# Fitting a nanobody to a winged helix-turn-helix regulator

A surface that mixes acidic and greasy side chains asks two things of a binder. Its carboxylates need polar partners to replace the water they lose, while the hydrocarbon beside them needs close, nonpolar cover. This was the problem posed by a site on a winged helix-turn-helix transcriptional regulator from Hyphomonadaceae.

Target sequence: MNDENAALSFAALGHSSRVAILRLLVQAGDDGLSVTEMRDHLNMPATTFGHHLKAMAEAGLVTQARQGRSLISRADYGALQGLIGFLMEDCCRGVLTSRLEPELETS

Starting nanobody: QVQLVESGGGLVQAEGSLRLSCLVSGDVSNYLLMGWYRQAPGKQREFVARITSKGTTRYADSVRGRFTISKDNSKKTLYLQMGSLQPEDTAVYYCRLVDGGQYWGQGTQVTVSS

Backbone model:
Amino acid sequence: MNDENAALSFAALGHSSRVAILRLLVQAGDDGLSVTEMRDHLNMPATTFGHHLKAMAEAGLVTQARQGRSLISRADYGALQGLIGFLMEDCCRGVLTSRLEPELETS
Amino acid sequence: QVQLVESGGGLVQAEGSLRLSCLVSGDVSNYLLMGWYRQAPGKQREFVARITSKGTTRYADSVRGRFTISKDNSKKTLYLQMGSLQPEDTAVYYCRLVDGGQYWGQGTQVTVSS
Repeated sequence: MNDENAALSFAALGHSSRVAILRLLVQAGDDGLSVTEMRDHLNMPATTFGHHLKAMAEAGLVTQARQGRSLISRADYGALQGLIGFLMEDCCRGVLTSRLEPELETS
Repeated sequence: QVQLVESGGGLVQAEGSLRLSCLVSGDVSNYLLMGWYRQAPGKQREFVARITSKGTTRYADSVRGRFTISKDNSKKTLYLQMGSLQPEDTAVYYCRLVDGGQYWGQGTQVTVSS
């Protein structure tokens, strides 16, 4: 993960409908959701939904696979964990250390 | 705290029928979906059927035409009507609910004798 790839992921999530889709997929877990299942919950027009889902898949946030007669979408948990981990890498090093740096124990 | 309790499993002869029930307890007023999964000995857990809050259903190809999923929101109960049962339907059947998290029941055994 680098700054450019992270920025692309956040840009893809810069729409309330895409955040909603992603949250549904996260809730569904590894089983994922079909297009109809997501649209039933989101009450979103098919063309609008398709546009958002395609953009999220191109950004690597969603994967799709056929299961039986359905095309199932899943959140890419590795990508999401990587994105969050990248942002939080070295989290609070300066700020948290300053607030939690009471006295040094004898070495 | 959400809890799922399955019932209605048992032993049945081939071509027989069973109706599974899943009672949902707790606050689940705005769920995403409910469903049934099964796991036969030595196999991975597999999807059987699921239903959205609006009533859209989806079935595994192996059970389409033989099983019917339904729900009664007022009773907080999910059902699976299983017909034309075959020995290969033998498995532990699990109820699943997705509502801000993932919830699974303990499972109910269905055994189909030939």

All structures and shifts in binding described here came from computation, with nothing measured at the bench. Residues are numbered sequentially along each chain, without an antibody scheme.

In the starting model, the binder's CDR1 loop placed Leu32 against the target's Leu24, Leu33 and His41. CDR2 met the target's Glu37 and Asp40, while the binder's Tyr37 and Arg96 held target Asp31. Each mutant was made from the running best and compared with it.

## Leu33Lys and Gln102Leu

This pair was expected to weaken the complex greatly. The binder's Leu33, in CDR1, had only grazed the target's own Leu33, and Gln102, in CDR3, had brushed target residues Val26 to Gly29. The mutant could not be placed reliably on the target, leaving no new contacts to explain the loss.

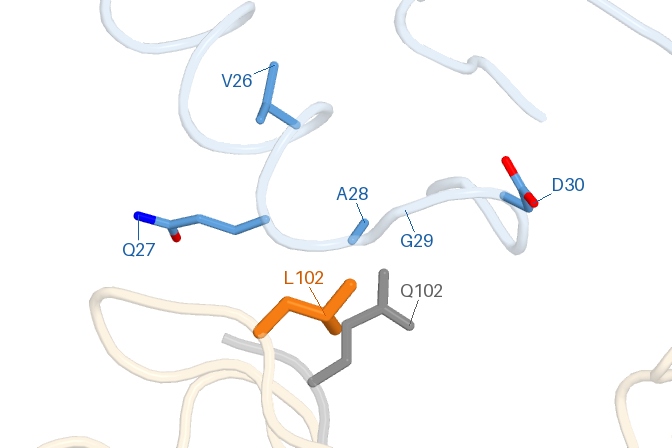
Gln102Leu near target Val26 to Asp30, with the old side chain gray, the new one orange and target residues blue. The close-ups each come from a single predicted structure, whose polar contacts are dashed; the text goes by what most predictions agree on, which may be fewer bonds.

## Leu32Val

Versus the running best, Leu32Val was predicted to be the stronger binder, and it was kept. Like leucine, valine lay against target Leu24, Leu33 and His41. Elsewhere, binder Leu33 settled onto target Glu37, and binder Arg50 gained a salt bridge to target Asp31. The shorter side chain may have let its neighbors sit closer.

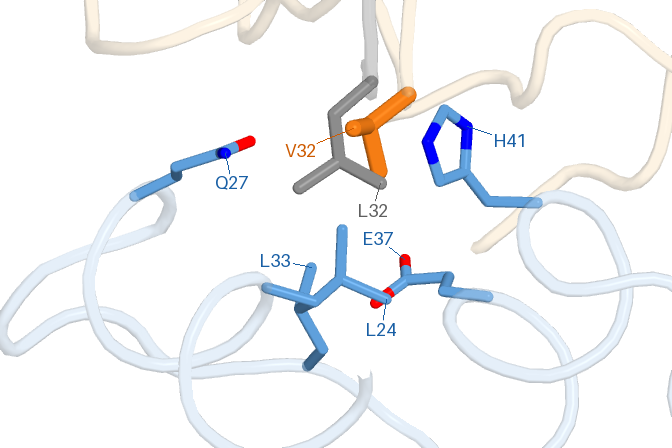
Leu32Val beside target Leu24, Leu33 and His41.

## Leu33Met and Thr52His

Together, these changes sharply lowered predicted affinity. Methionine rested on target Leu33 instead of Glu37. In CDR2, histidine still touched target Glu37 but lost threonine's packing and hydrogen bond with Asp40, and binder Val32, Lys54 and Thr56 also lost packing. A ring may fit poorly where a small hydroxyl group served, though either change could be responsible.

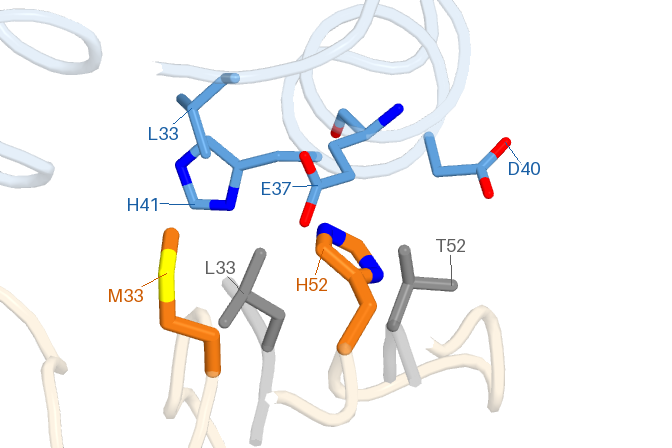
Leu33Met and Thr52His with target Leu33, Glu37, Asp40 and His41.

## Val98Leu

Val98Leu was expected to leave the complex about as stable as before, and it was set aside. The longer CDR3 side chain pressed against target Gln27 and Ala28, which valine had only skimmed, and binder Tyr31 gained hydrogen bonds to target His41 and Asn43. Losses may have offset this: binder Val32 left target Leu33 and His41, and binder Thr56 lost its hydrogen bond to Asp40.

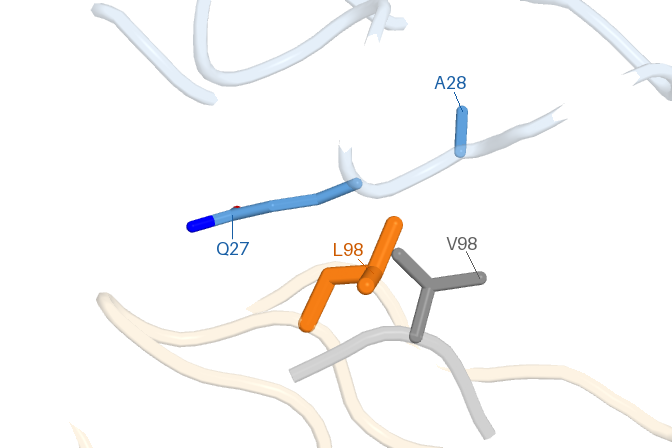
Val98Leu beside target Gln27 and Ala28.

## Val32Phe and Asp99Tyr

Against the running best, this mutant was modelled as the weaker binder. Phenylalanine retained valine's partners and added target Glu37, while binder Leu33 lost its hold on that residue, perhaps crowded out by the ring. Position 99, in CDR3, made no lasting contact with either side chain, although an indirect effect remained possible.

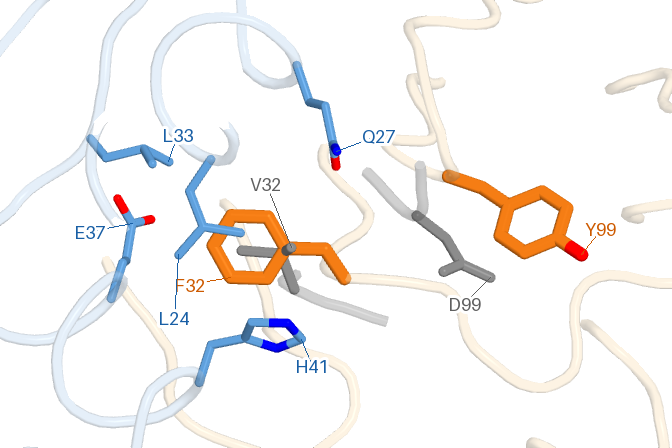
Val32Phe and Asp99Tyr with target Leu24, Leu33, Glu37 and His41.

## Leu33Glu

Leu33Glu cut computed affinity steeply and left no dependable model of the complex. Leucine had leaned on target Glu37, so the change probably brought two negative charges together while removing a nonpolar contact.

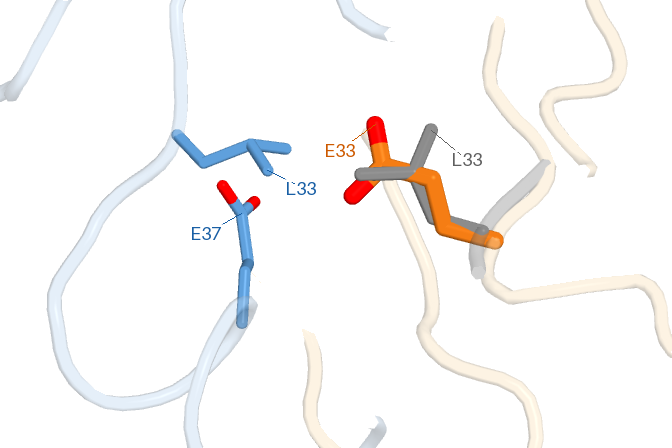
Leu33Glu, laid onto the earlier design's pose, near target Leu33 and Glu37.

## Lys54Arg and Thr56Ser

These CDR2 changes were expected to make little difference to the complex, and they were not kept. Arginine lay against target Asp40 as lysine had. Serine preserved the hydrogen bond to Asp40 but, lacking threonine's methyl group, lost contact with target Thr36. Retaining the charge and the hydroxyl seemed sufficient.

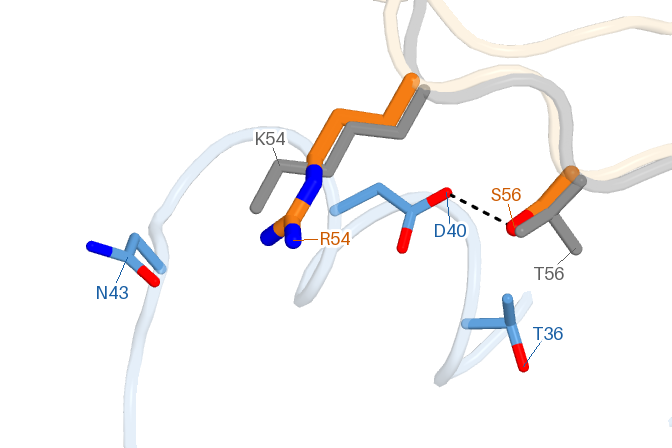
Lys54Arg and Thr56Ser near target Thr36, Asp40 and Asn43.

## Val32Phe

Compared with the running best, Val32Phe alone was predicted to be a much weaker binder. Valine had nestled against target Leu24, Leu33 and His41, whereas this mutant found no trustworthy placement. Excess bulk would fit both phenylalanine results, but the contacts did not explain why the loss was milder alongside Asp99Tyr.

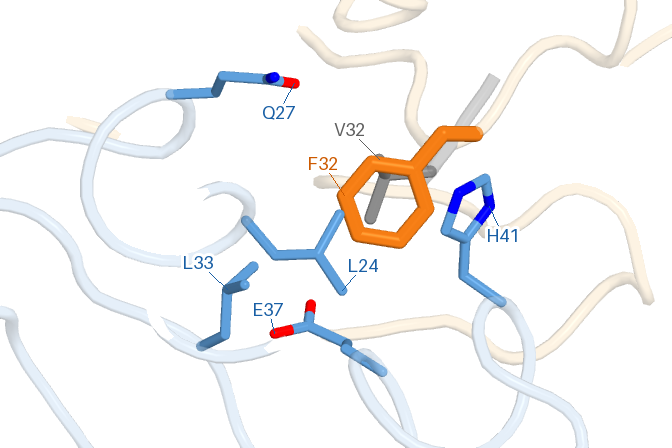
Val32Phe with target Leu24, Leu33 and His41.

## Gln102Trp

Gln102Trp brought a large drop in predicted affinity. In the running best, glutamine touched target Ala28 and hydrogen-bonded to its backbone. Tryptophan moved both interactions to target Gln27, while binder Val32 lost target Leu33 and binder Arg50 lost its salt bridge to Asp31. Accommodating the indole may have shifted the wider interface.

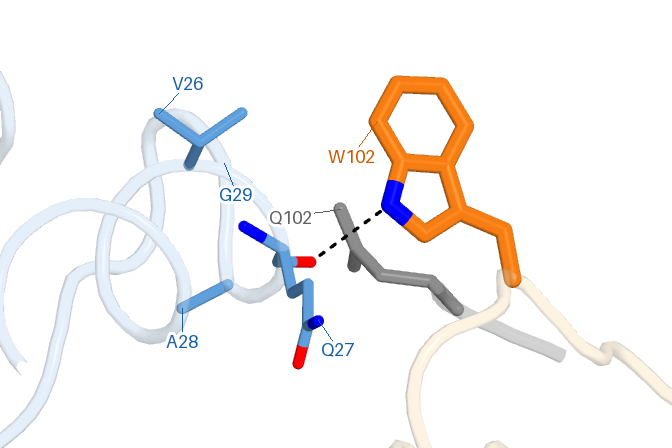
Gln102Trp beside target Val26, Gln27, Ala28 and Gly29.

## Arg58Met and Val98Leu

This pair was expected to strengthen the complex, and it became the running best. In CDR2, methionine traded arginine's salt bridge with target Glu37 for nonpolar contact with Ile72. Leu98 again covered target Gln27 and Ala28, and binder Arg50 lost its bridge to Asp31.

Because Val98Leu alone had been neutral, Arg58Met probably supplied the gain, at least with Leu98 present. An exposed salt bridge competes with water and can be worth less than covering an isoleucine.

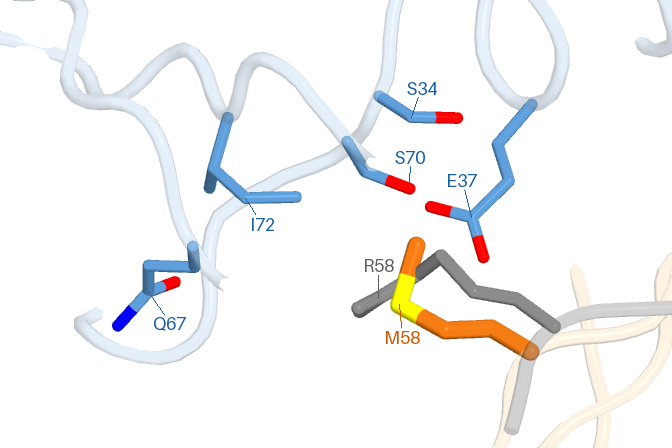
Arg58Met near target Ser34, Glu37, Ser70 and Ile72.

## Met34Leu

Met34Leu was predicted to bind about as well as the running best, which stayed in place. Neither side chain at this CDR1 position made sustained contact with the target, so a conservative swap plausibly had little to disturb.

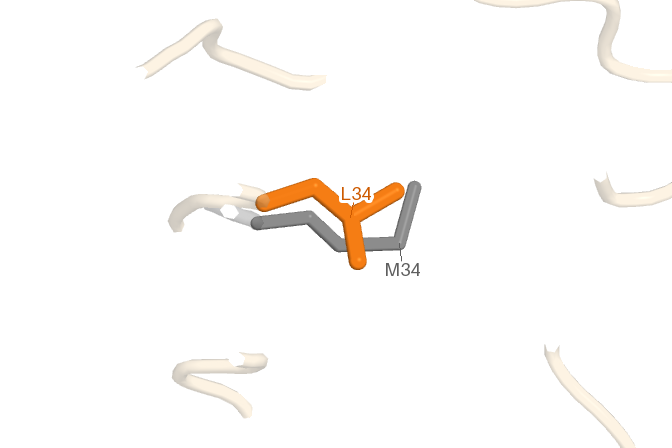
Met34Leu, with no target residue close enough to be drawn.

## Ser53His and Thr56Asn

These CDR2 changes raised computed affinity, and both were carried forward. Asparagine kept threonine's contact with target Thr36 and its hydrogen bond to Asp40, while position 53 had no steady partner before or after. Binder Arg50 gained packing against target Glu37, suggesting a subtle loop adjustment that could not be assigned to either change.

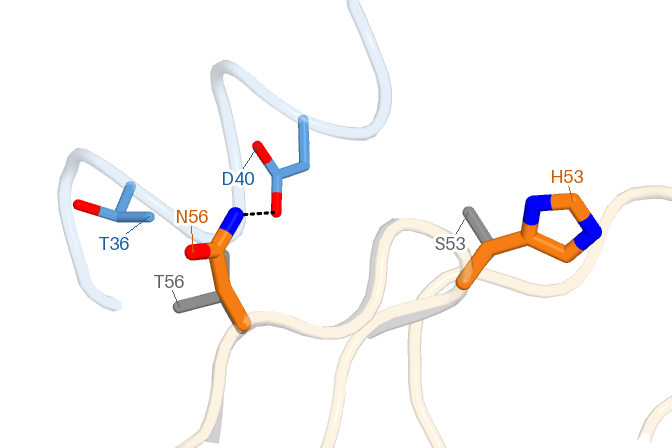
Ser53His and Thr56Asn with target Thr36 and Asp40.

## Leu98Gly

Leu98Gly was expected to weaken the complex severely. Leucine's cover of target Gln27 and Ala28 shrank to a faint touch on Gln27, and binder Val32, Tyr37 and Arg50 lost packing on target His41, Asp31 and Glu37, respectively. Gains, including a backbone hydrogen bond from binder Gly100 to Gln27, did not compensate. Glycine probably left a gap and loosened CDR3.

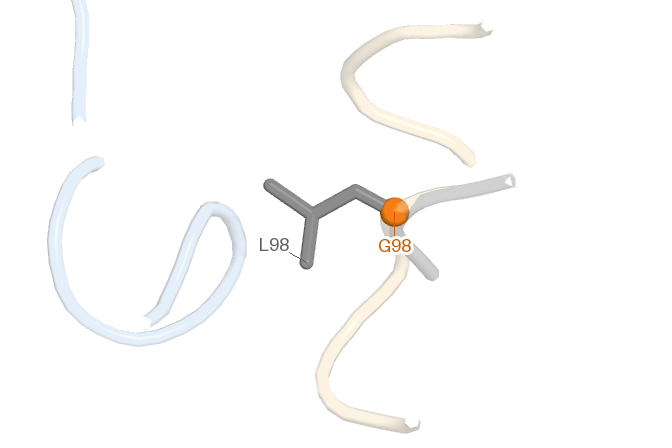
Leu98Gly, with the old binder laid onto the new pose and no target residue near enough to draw.

## Val32Leu

Versus the running best, this reversion was predicted to be the weaker binder. Leucine reached target Leu33 as well as His41, by now valine's only partner. However, binder Arg96 and Gln102 both lost hydrogen bonds to the backbone of target Ala28. Extra bulk here again seemed to cost contacts elsewhere.

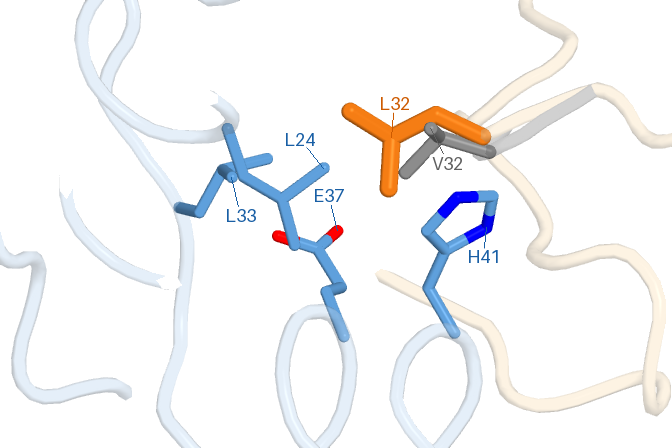
Val32Leu among target Leu24, Leu33, Glu37 and His41.

## Met58Arg and Gly101Asn

This combination lowered modelled affinity a great deal. Arginine kept contact with target Ile72, bridged to Glu37 and hydrogen-bonded to the Gly32 backbone. In CDR3, asparagine lost glycine's light touch on target Gln27. Binder Val32 left target His41 as Tyr31 moved onto it, and binder Lys54 and Arg96 lost hydrogen bonds. Those losses may have outweighed arginine's gains, though the two changes were not separated.

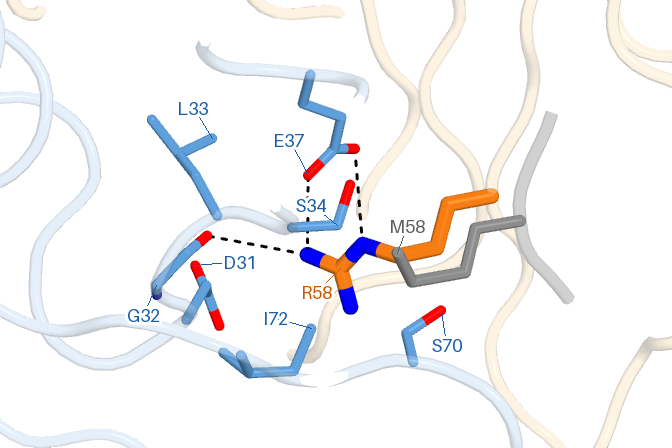
Met58Arg near target Gly32, Glu37 and Ile72.

## Asn56Thr and Met58Arg

These reversions were expected to leave the complex much weaker. Threonine touched target Thr36 without asparagine's hydrogen bond to Asp40, and arginine again added target Glu37 to the Ile72 contact. Binder Tyr31 and Leu33 replaced Val32 on target His41, while binder Arg50 and Lys54 lost hydrogen bonds. Both mutants restoring Arg58 fared poorly, which cast suspicion on it without isolating it.

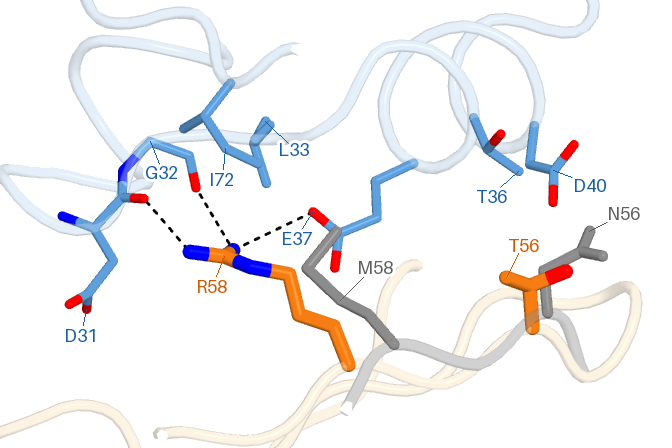
Asn56Thr and Met58Arg with target Thr36, Glu37, Asp40 and Ile72.

## Leu32Val, Ser53His, Thr56Asn, Arg58Met and Val98Leu together

The overall best design carried these five changes. Its interface was modelled with confidence, and it was predicted to bind far better than the starting nanobody.

Final sequence: QVQLVESGGGLVQAEGSLRLSCLVSGDVSNYVLMGWYRQAPGKQREFVARITHKGNTMYADSVRGRFTISKDNSKKTLYLQMGSLQPEDTAVYYCRLLDGGQYWGQGTQVTVSS

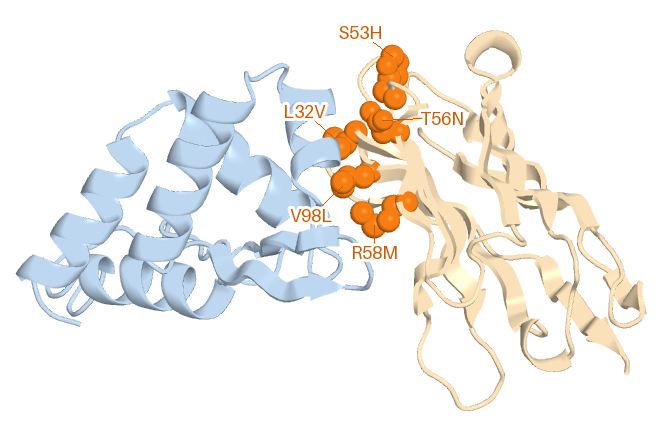
The final complex, with the target pale blue, the binder pale orange and side chains that differ from the start as orange spheres.

## What this target wants from a binder

The predictions favored polar partners for the target's acids: binder Tyr37 and Arg96 for Asp31, Arg50 for Glu37, and compact hydrogen-bonding side chains at 52 and 56 for Asp40, with a long, positive one at 54. Binder Arg96 and Gln102 also held the backbone of target Ala28.

Around these, the models preferred nonpolar side chains of modest size: valine at 32 against target His41, leucine at 33 against Glu37, methionine at 58 against Ile72, and leucine at 98 over Gln27 and Ala28, where valine had served about as well earlier.

They disfavored larger residues at 32, an acid at 33, glycine at 98, tryptophan at 102 and, less certainly, arginine at 58. Several mutants gained contacts at the changed residue yet lost predicted affinity, so the favored side chains were those that suited the interface as a whole.